# Side-chain replacements in a minibinder against a thioredoxin domain-containing protein

The target was a thioredoxin domain-containing protein from Bacillaceae.

Target sequence: MNSIKQLEQEIENKEKELMSIKQELAALRKQHPSFTVKDYTLTNTEGEKVLLSELFGEKNELIVIHNMGKSCSYCTLWADGFIGFTHHLENKAAFVLTSPDDFQTLSDFSKEREWTFKSVSTNGTTFKEDLGFKNKEGFWPGVSILLKDKDGTITHYSKAAFGPGDDYCSIWSLFELLPEGSGAWGPKHSYGE

Starting binder: VKSDMELFAYIFGRFDRLIKEDSGEARKEMEAILEALKASDNPIQRRYYLFFKHQYNNYEENR

Co-folded model of the target and the binder:
């Protein structure tokens, strides 16, 4: 009987279909009209004011992670995952995590987590609201891609929301291979209490 | 009708109210929201259940 081969073929077919849908989704996200982004003054983890344009460094593309702050354990999980990717990400584009926490809270927390990437506080700015990751009811997590042209003009190119089960944290897919999947599991800052 | 992202932000605001008020009415409201998310036909909303159920359990353990 070839029932195992039939199962493996069904799995392969589903993987091909998924890849096609992801390509379509990426294309749709890029069809959104670009818009000009202000050169916000933000605060780094040392308490220094920095311009958004400075976060690009030598790159013309910036990946902006919209963290919801220290109180969000899921946001911490997403950010912790980027530790292992930092030097890979920074080879391709500039990379920054943004948090609505004040700079001191962000500084202490990023040290606690041993985050290897740059972090900035957006506290006291309209940055997250203007980029579509905050409204009057609250924040939500995600990513924006910003571009800087030769004139120094910053534009928003694409964005995506984060959520449990997304493509931005590998833990989701790994746990779904366990006999019970993720079950009732959720991230904590530590698993000792 | 809210989009999924607008719904997420709305529920986050209701959870923030719960933390600040810490009242039986706020807990009852959050529990109703969680039941609706758990039962949703929308798989994105069922994943929001995981997010907010975890946050609610942490609140309960520390209240």
């Amino acid at each position: 009987m070839n029932s195992i081969k039939q199962l493996e073929q069904e799995i392969e077919n589903k993987e091909k279909e998924l890849m096609s849908i992801k390509q379509e989704l990426a294309a749709l996200r890029k069809q959104h009209p670009s818009f000009t982004v202000k050169d916000y003054t933000l605060t780094n983890t040392e308490g220094e004011k920095v311009l958004l344009s400075e976060l690009f460094g030598e790159k013309n593309e910036l990946i902006v992670i919209h963290n919801m702050g220290k109180s969000c354990s899921y946001c911490t999980l997403w950010a912790d995952g980027f530790i292992g990717f930092t030097h890979h990400l920074e080879n391709k584009a500039a990379f920054v995590l943004t948090s609505p926490d004040d700079f001191q809270t962000l500084s202490d927390f990023s040290k606690e987590r041993e985050w290897t990437f740059k972090s900035v506080s957006t506290n006291g700015t309209t940055f997250k609201e203007d980029l579509g990751f905050k409204n009057k009811e609250g924040f939500w997590p995600g990513v924006s891609i910003l571009l800087k042209d030769k004139d120094g003009t910053i534009t928003h190119y694409s964005k995506a929301a984060f959520g449990p089960g997304d493509d931005y944290c590998s833990i989701w897919s790994l746990f779904e291979l366990l006999p019970e999947g993720s079950g009732a599991w959720g991230p904590k800052h530590s698993y000792g209490e | 009708v809210k989009s999924d992202m607008e719904l997420f932000a709305y529920i986050f605001g209701r959870f923030d109210r719960l933390i600040k008020e810490d009242s039986g009415e706020a807990r009852k409201e959050m529990e109703a929201i969680l039941e609706a998310l758990k039962a949703s036909d929308n798989p994105i909303q069922r994943r929001y259940y995981l997010f907010f159920k975890h946050q609610y359990n942490n609140y309960e353990e520390n209240r």

Every structure and outcome described here was computed, and none was confirmed by experiment.

Round 1. Following F8Y and A9S, predicted binding to the target was reduced, and the starting design was kept. In the binder's first helix, F8 had rested against target M68, W140 and P141, and A9 against G138. The variant could not be placed reliably. Each replacement added a hydroxyl group, which may have been costly to bury on this largely nonpolar surface.

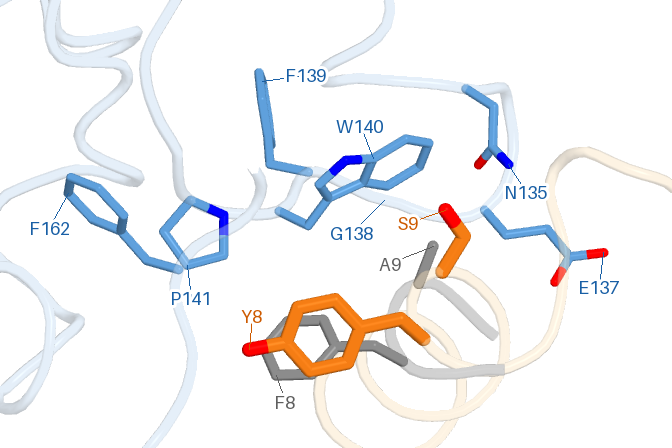
F8Y and A9S, overlaid on the earlier pose near target G138, W140 and P141, with old side chains gray, new ones orange and target residues blue. Here and below, any dashes link polar atoms that lie close in one sampled model; the description keeps to bonds found in a majority of the models.

Round 2. Computationally, the binder carrying M5P and R47G bound less favorably than the starting design and was dropped. M5 had contacted target W140 and A161, while R47, in the third helix, had lain against target P164 and G165 and hydrogen-bonded to the G165 backbone. No dependable binding geometry emerged. Shortening two contacting side chains together may have removed too much support from this particular design.

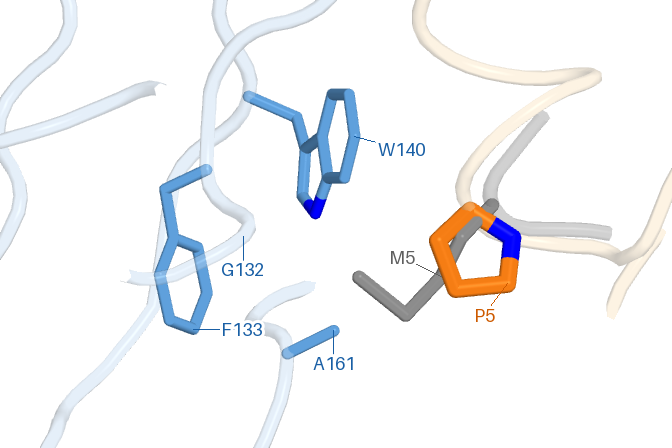
M5P beside target F133, W140 and A161.

Round 3. The sequence containing F12H and H54S was predicted to bind more tightly and became the best design so far. In the first helix, H12 kept the contact with target M68 and added F139. In the third, S54 still touched target Y74 but gave up the histidine's contacts with G186 and P187, including a hydrogen bond. Binder Q55 also lost its hydrogen bond to target S73. With so much lost, the contacts did not readily explain the gain.

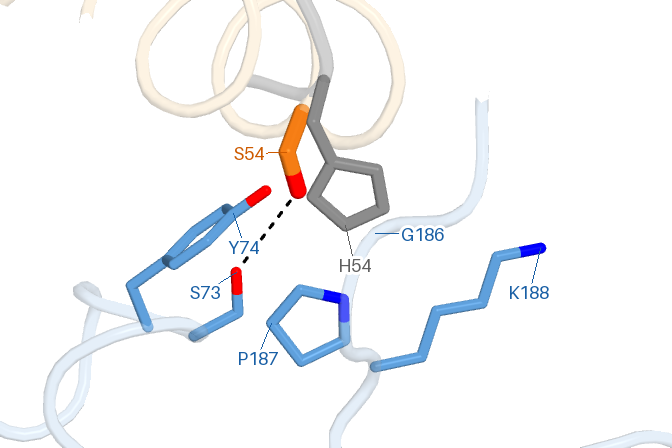
H54S beside target Y74, G186 and P187.

Round 4. The L50A and S54P variant's predicted affinity decreased sharply, and neither replacement was kept. Binder L50 had only grazed target Y74, P164 and G183; A50 contacted P164 and hydrogen-bonded to Y74 through its backbone. P54 met target G186 instead of Y74, and binder H12 lost target F139. Proline lacks the amide hydrogen needed within a helix, so strain in the third helix was a plausible cause.

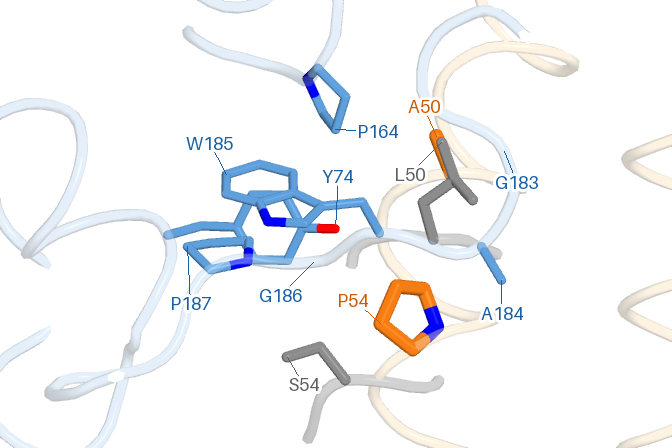
S54P and L50A near target Y74, P164 and G186.

Round 5. F8I with L50Q amounted to a large downgrade in modelled binding, and the pair was discarded. Binder F8 had been lodged among target M68, F139, W140 and P141, whereas L50 had made only glancing contacts. The variant had no trustworthy placement. Branched isoleucine may have been a poor substitute for a flat aromatic ring, although the glutamine could also have contributed.

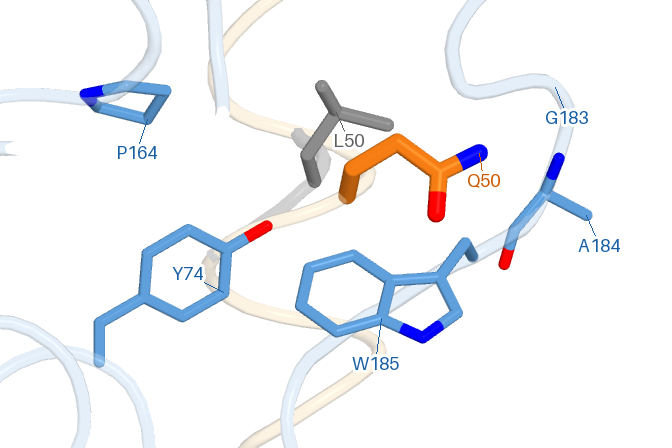
L50Q near target Y74, P164 and G183.

Round 6. The model indicated that A9Y with R47A greatly weakened the interface, so the round 3 design stood. Binder A9 had fitted against target G138 and W140. Y9 additionally reached N135 and E137 and hydrogen-bonded to the G132 backbone, while A47 retained the contact with target P164. Binder S54 gained a hydrogen bond to the target P187 backbone, but M5, F8 and Y10 lost target A161, M68 and E137, respectively. The bulky tyrosine may have gained its contacts by unseating the first helix.

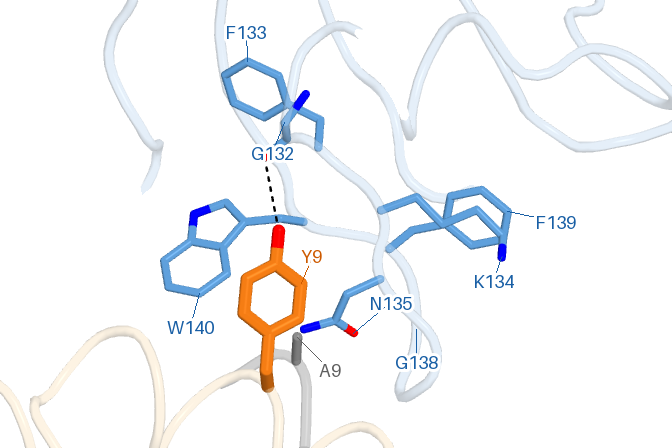
A9Y near target G132, N135, G138 and W140.

Round 7. Following F8V and E61D, predicted binding was greatly reduced, and the variant, whose position on the target was uncertain, was set aside. Valine offered less surface than phenylalanine to the patch around target W140. In the third helix, E61 had formed a salt bridge with target K188; aspartate preserved the charge but shortened the reach. Either replacement could have been responsible.

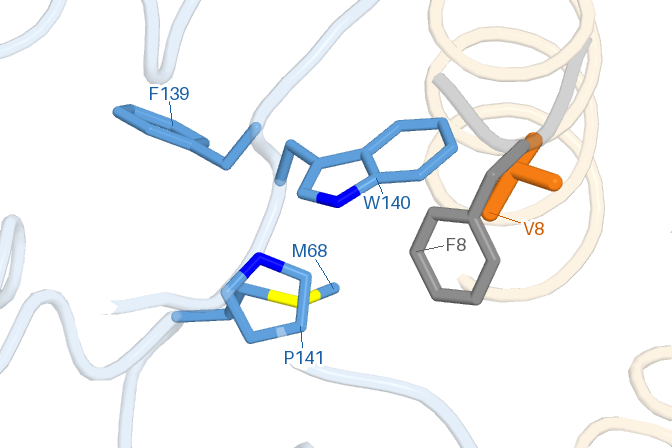
F8V beside target M68, F139, W140 and P141.

Round 8. Computationally, the binder carrying F51Y and E61G bound far less favorably than the best design so far and was rejected. F51, in the third helix, had nestled against target M68, C72 and Y74. No reliable complex was obtained, but the added hydroxyl may have fitted poorly among these sulfur-containing and aromatic side chains. Glycine also removed the charge that had paired with target K188.

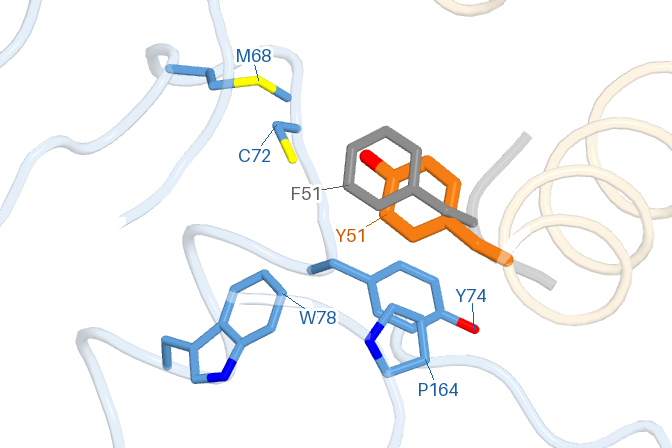
F51Y near target M68, C72 and Y74.

Round 9. The sequence containing L50F and F51S was predicted to bind much more loosely and was not retained. The pair effectively moved an aromatic ring from position 51, where it had met target M68, C72 and Y74, to the lightly engaged position 50. The binding geometry was unresolved, but serine probably could not cover the vacated surface.

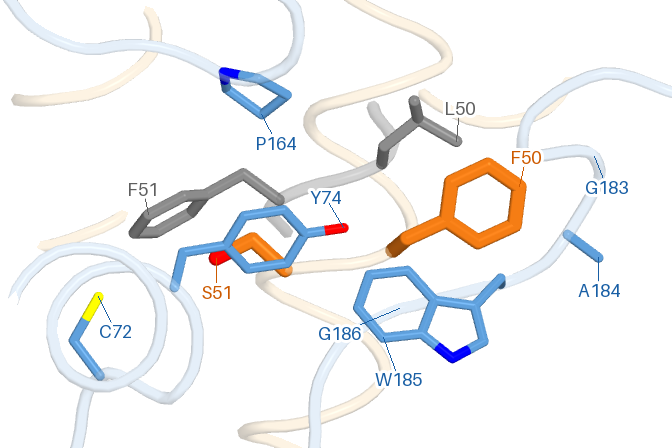
F51S and L50F near target C72, Y74 and P164.

Round 10. The R47N and L50E variant's computed affinity decreased steeply, leaving the round 3 design in place. Binder R47 had leaned on target P164, which L50 had also brushed, and the new contacts could not be assigned with confidence. Removing a positive charge while adding a negative one may have been unfavorable near the acidic target E176.

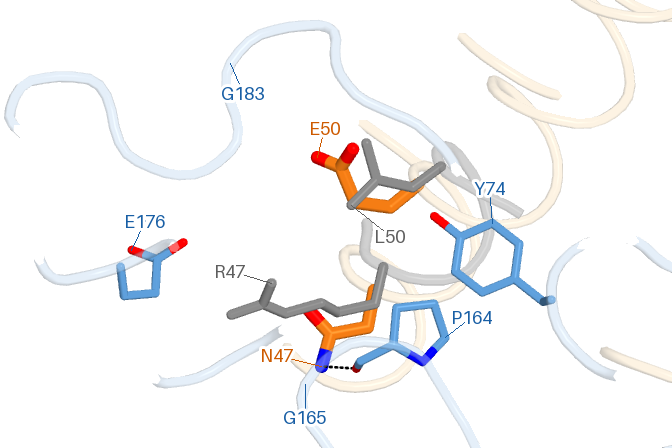
R47N and L50E near target Y74, P164 and E176.

Round 11. M5P with D16N amounted to an upgrade in predicted binding, and both were carried forward. P5 kept target W140 but lost the methionine's contacts with F133 and A161, and binder position 16 had no persistent contact before or after. The binder L50 backbone gained a hydrogen bond to target Y74, while H12 lost target F139 and G13 lost its backbone hydrogen bond to target E137. These contacts gave no clear explanation. Proline is often tolerated near the start of a helix, and its different fate in round 2 suggested that the accompanying sequence mattered.

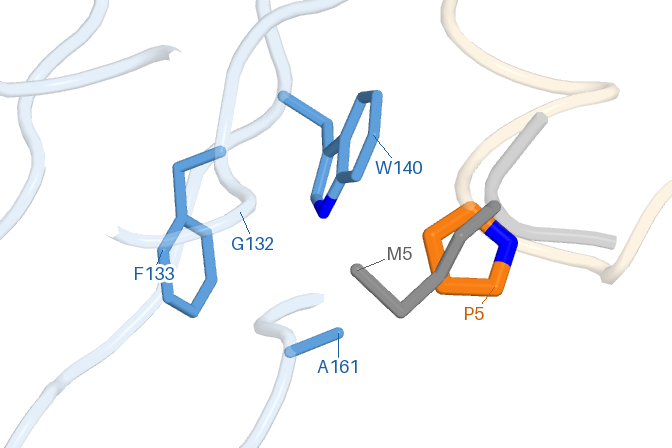
M5P near target G132, F133, W140 and A161.

Round 12. The model indicated that L50K with N58Q strengthened the interface, giving a new best design so far. K50 kept the backbone hydrogen bond to target Y74 and added bonds to S182 and the G183 backbone. Farther along the third helix, N58 had scarcely reached target K188, whereas Q58 hydrogen-bonded to S73. Binder F51 lost target M68. Both longer side chains reached new polar partners, which probably outweighed that loss, though their shares could not be separated.

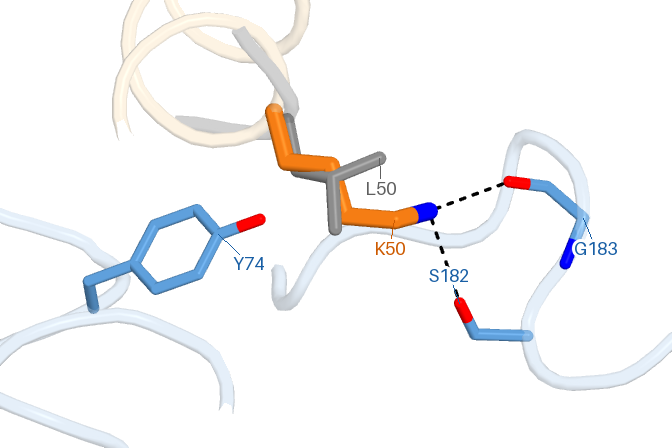
L50K beside target Y74, S182 and G183.

Round 13. Following A9V and Q58E, predicted binding was strongly reduced, and the round 12 design was kept. V9 retained target G138 and W140 and added E137, and E58 still hydrogen-bonded to target S73, so the contacts did not account for the drop. Valine may have crowded the site or destabilized the helix, or the glutamate's charge may have been costly to shield from water.

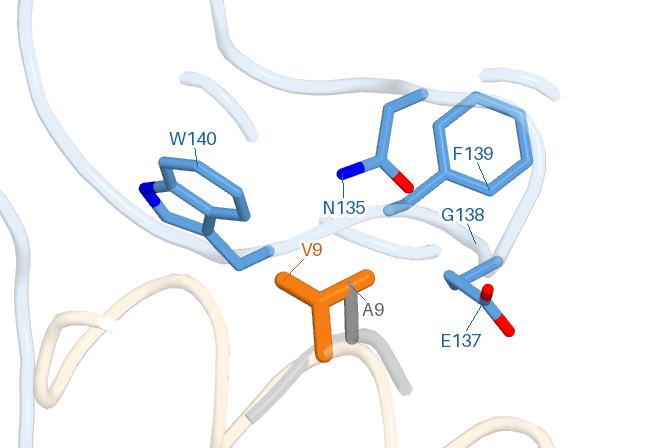
A9V beside target E137, G138 and W140.

Round 14. Computationally, the binder carrying R47G and S54N bound more favorably than the best design so far and succeeded it. G47 merely skimmed target P164, giving up the arginine's hydrogen bonds to the P164 and G165 backbones. N54 kept target Y74, added G186 and hydrogen-bonded to the P187 backbone, much as the original histidine had. Binder P5 gained target A161, while K50 lost its bond to target G183. The asparagine's contacts may have offset the losses, but neither replacement was tested alone.

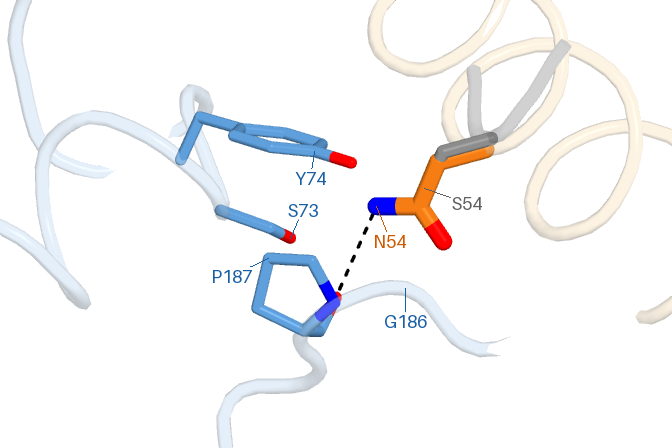
S54N beside target Y74, G186 and P187.

Round 15. The sequence containing P5I and A9N was predicted to bind far more loosely and was discarded. Binder P5 had sat against target W140 and A161, and A9 against G138 and W140. The variant found no convincing placement. Asparagine may have been too large or polar for the alanine's close fit, although isoleucine could also have disturbed the start of the helix.

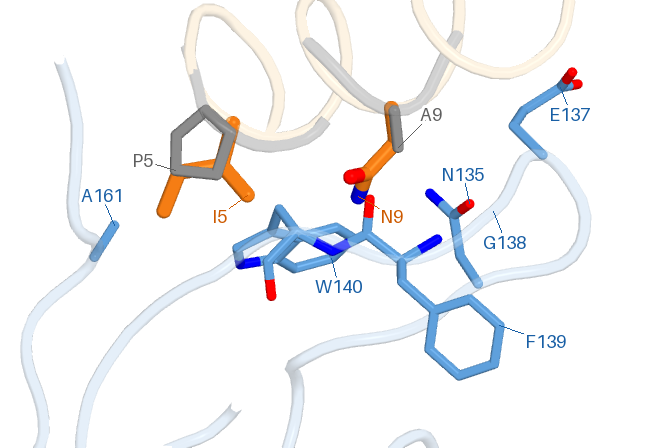
A9N and P5I, overlaid on the earlier pose near target G138, W140 and A161.

The best design overall came from round 14 and differed from the start by M5P, F12H, D16N, R47G, L50K, H54N and N58Q. Its predicted binding was far better than that of the starting design, and its interface was modelled with confidence.

Final binder: VKSDPELFAYIHGRFNRLIKEDSGEARKEMEAILEALKASDNPIQRGYYKFFKNQYNQYEENR

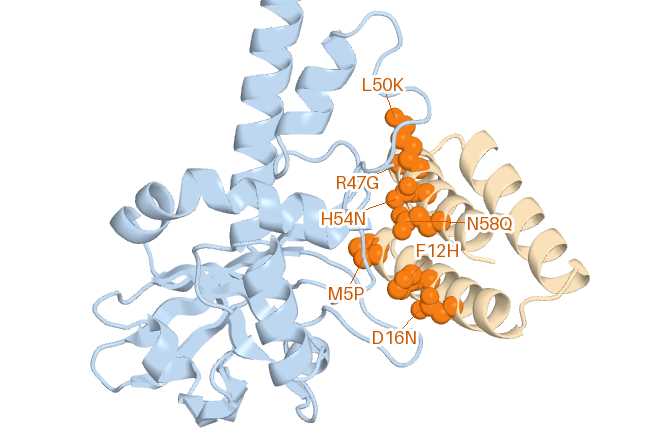
The final complex, with the target pale blue, the binder pale orange and the side chains that differ from the start as orange spheres.

On the binder's first helix, the predictions favored phenylalanine at position 8 against target M68, W140 and P141, and a small alanine at 9 against G138 and W140. Around them, P5 met target W140 and A161, Y10 met E137 and H12 met M68. On the third helix, they favored phenylalanine at 51 against target C72 and Y74, surrounded by polar side chains long enough to reach their target partners: K50 to S182, N54 to the P187 backbone, Q58 to S73 and the P187 backbone, and E61 to K188. Arginine at 47 was dispensable in the final sequence.

The predictions disfavored replacing binder F8 or F51, enlarging A9, shortening E61, placing proline at 54, or introducing glutamate at 50 or 58. Because every round paired two replacements, each of these single-position preferences remained an inference.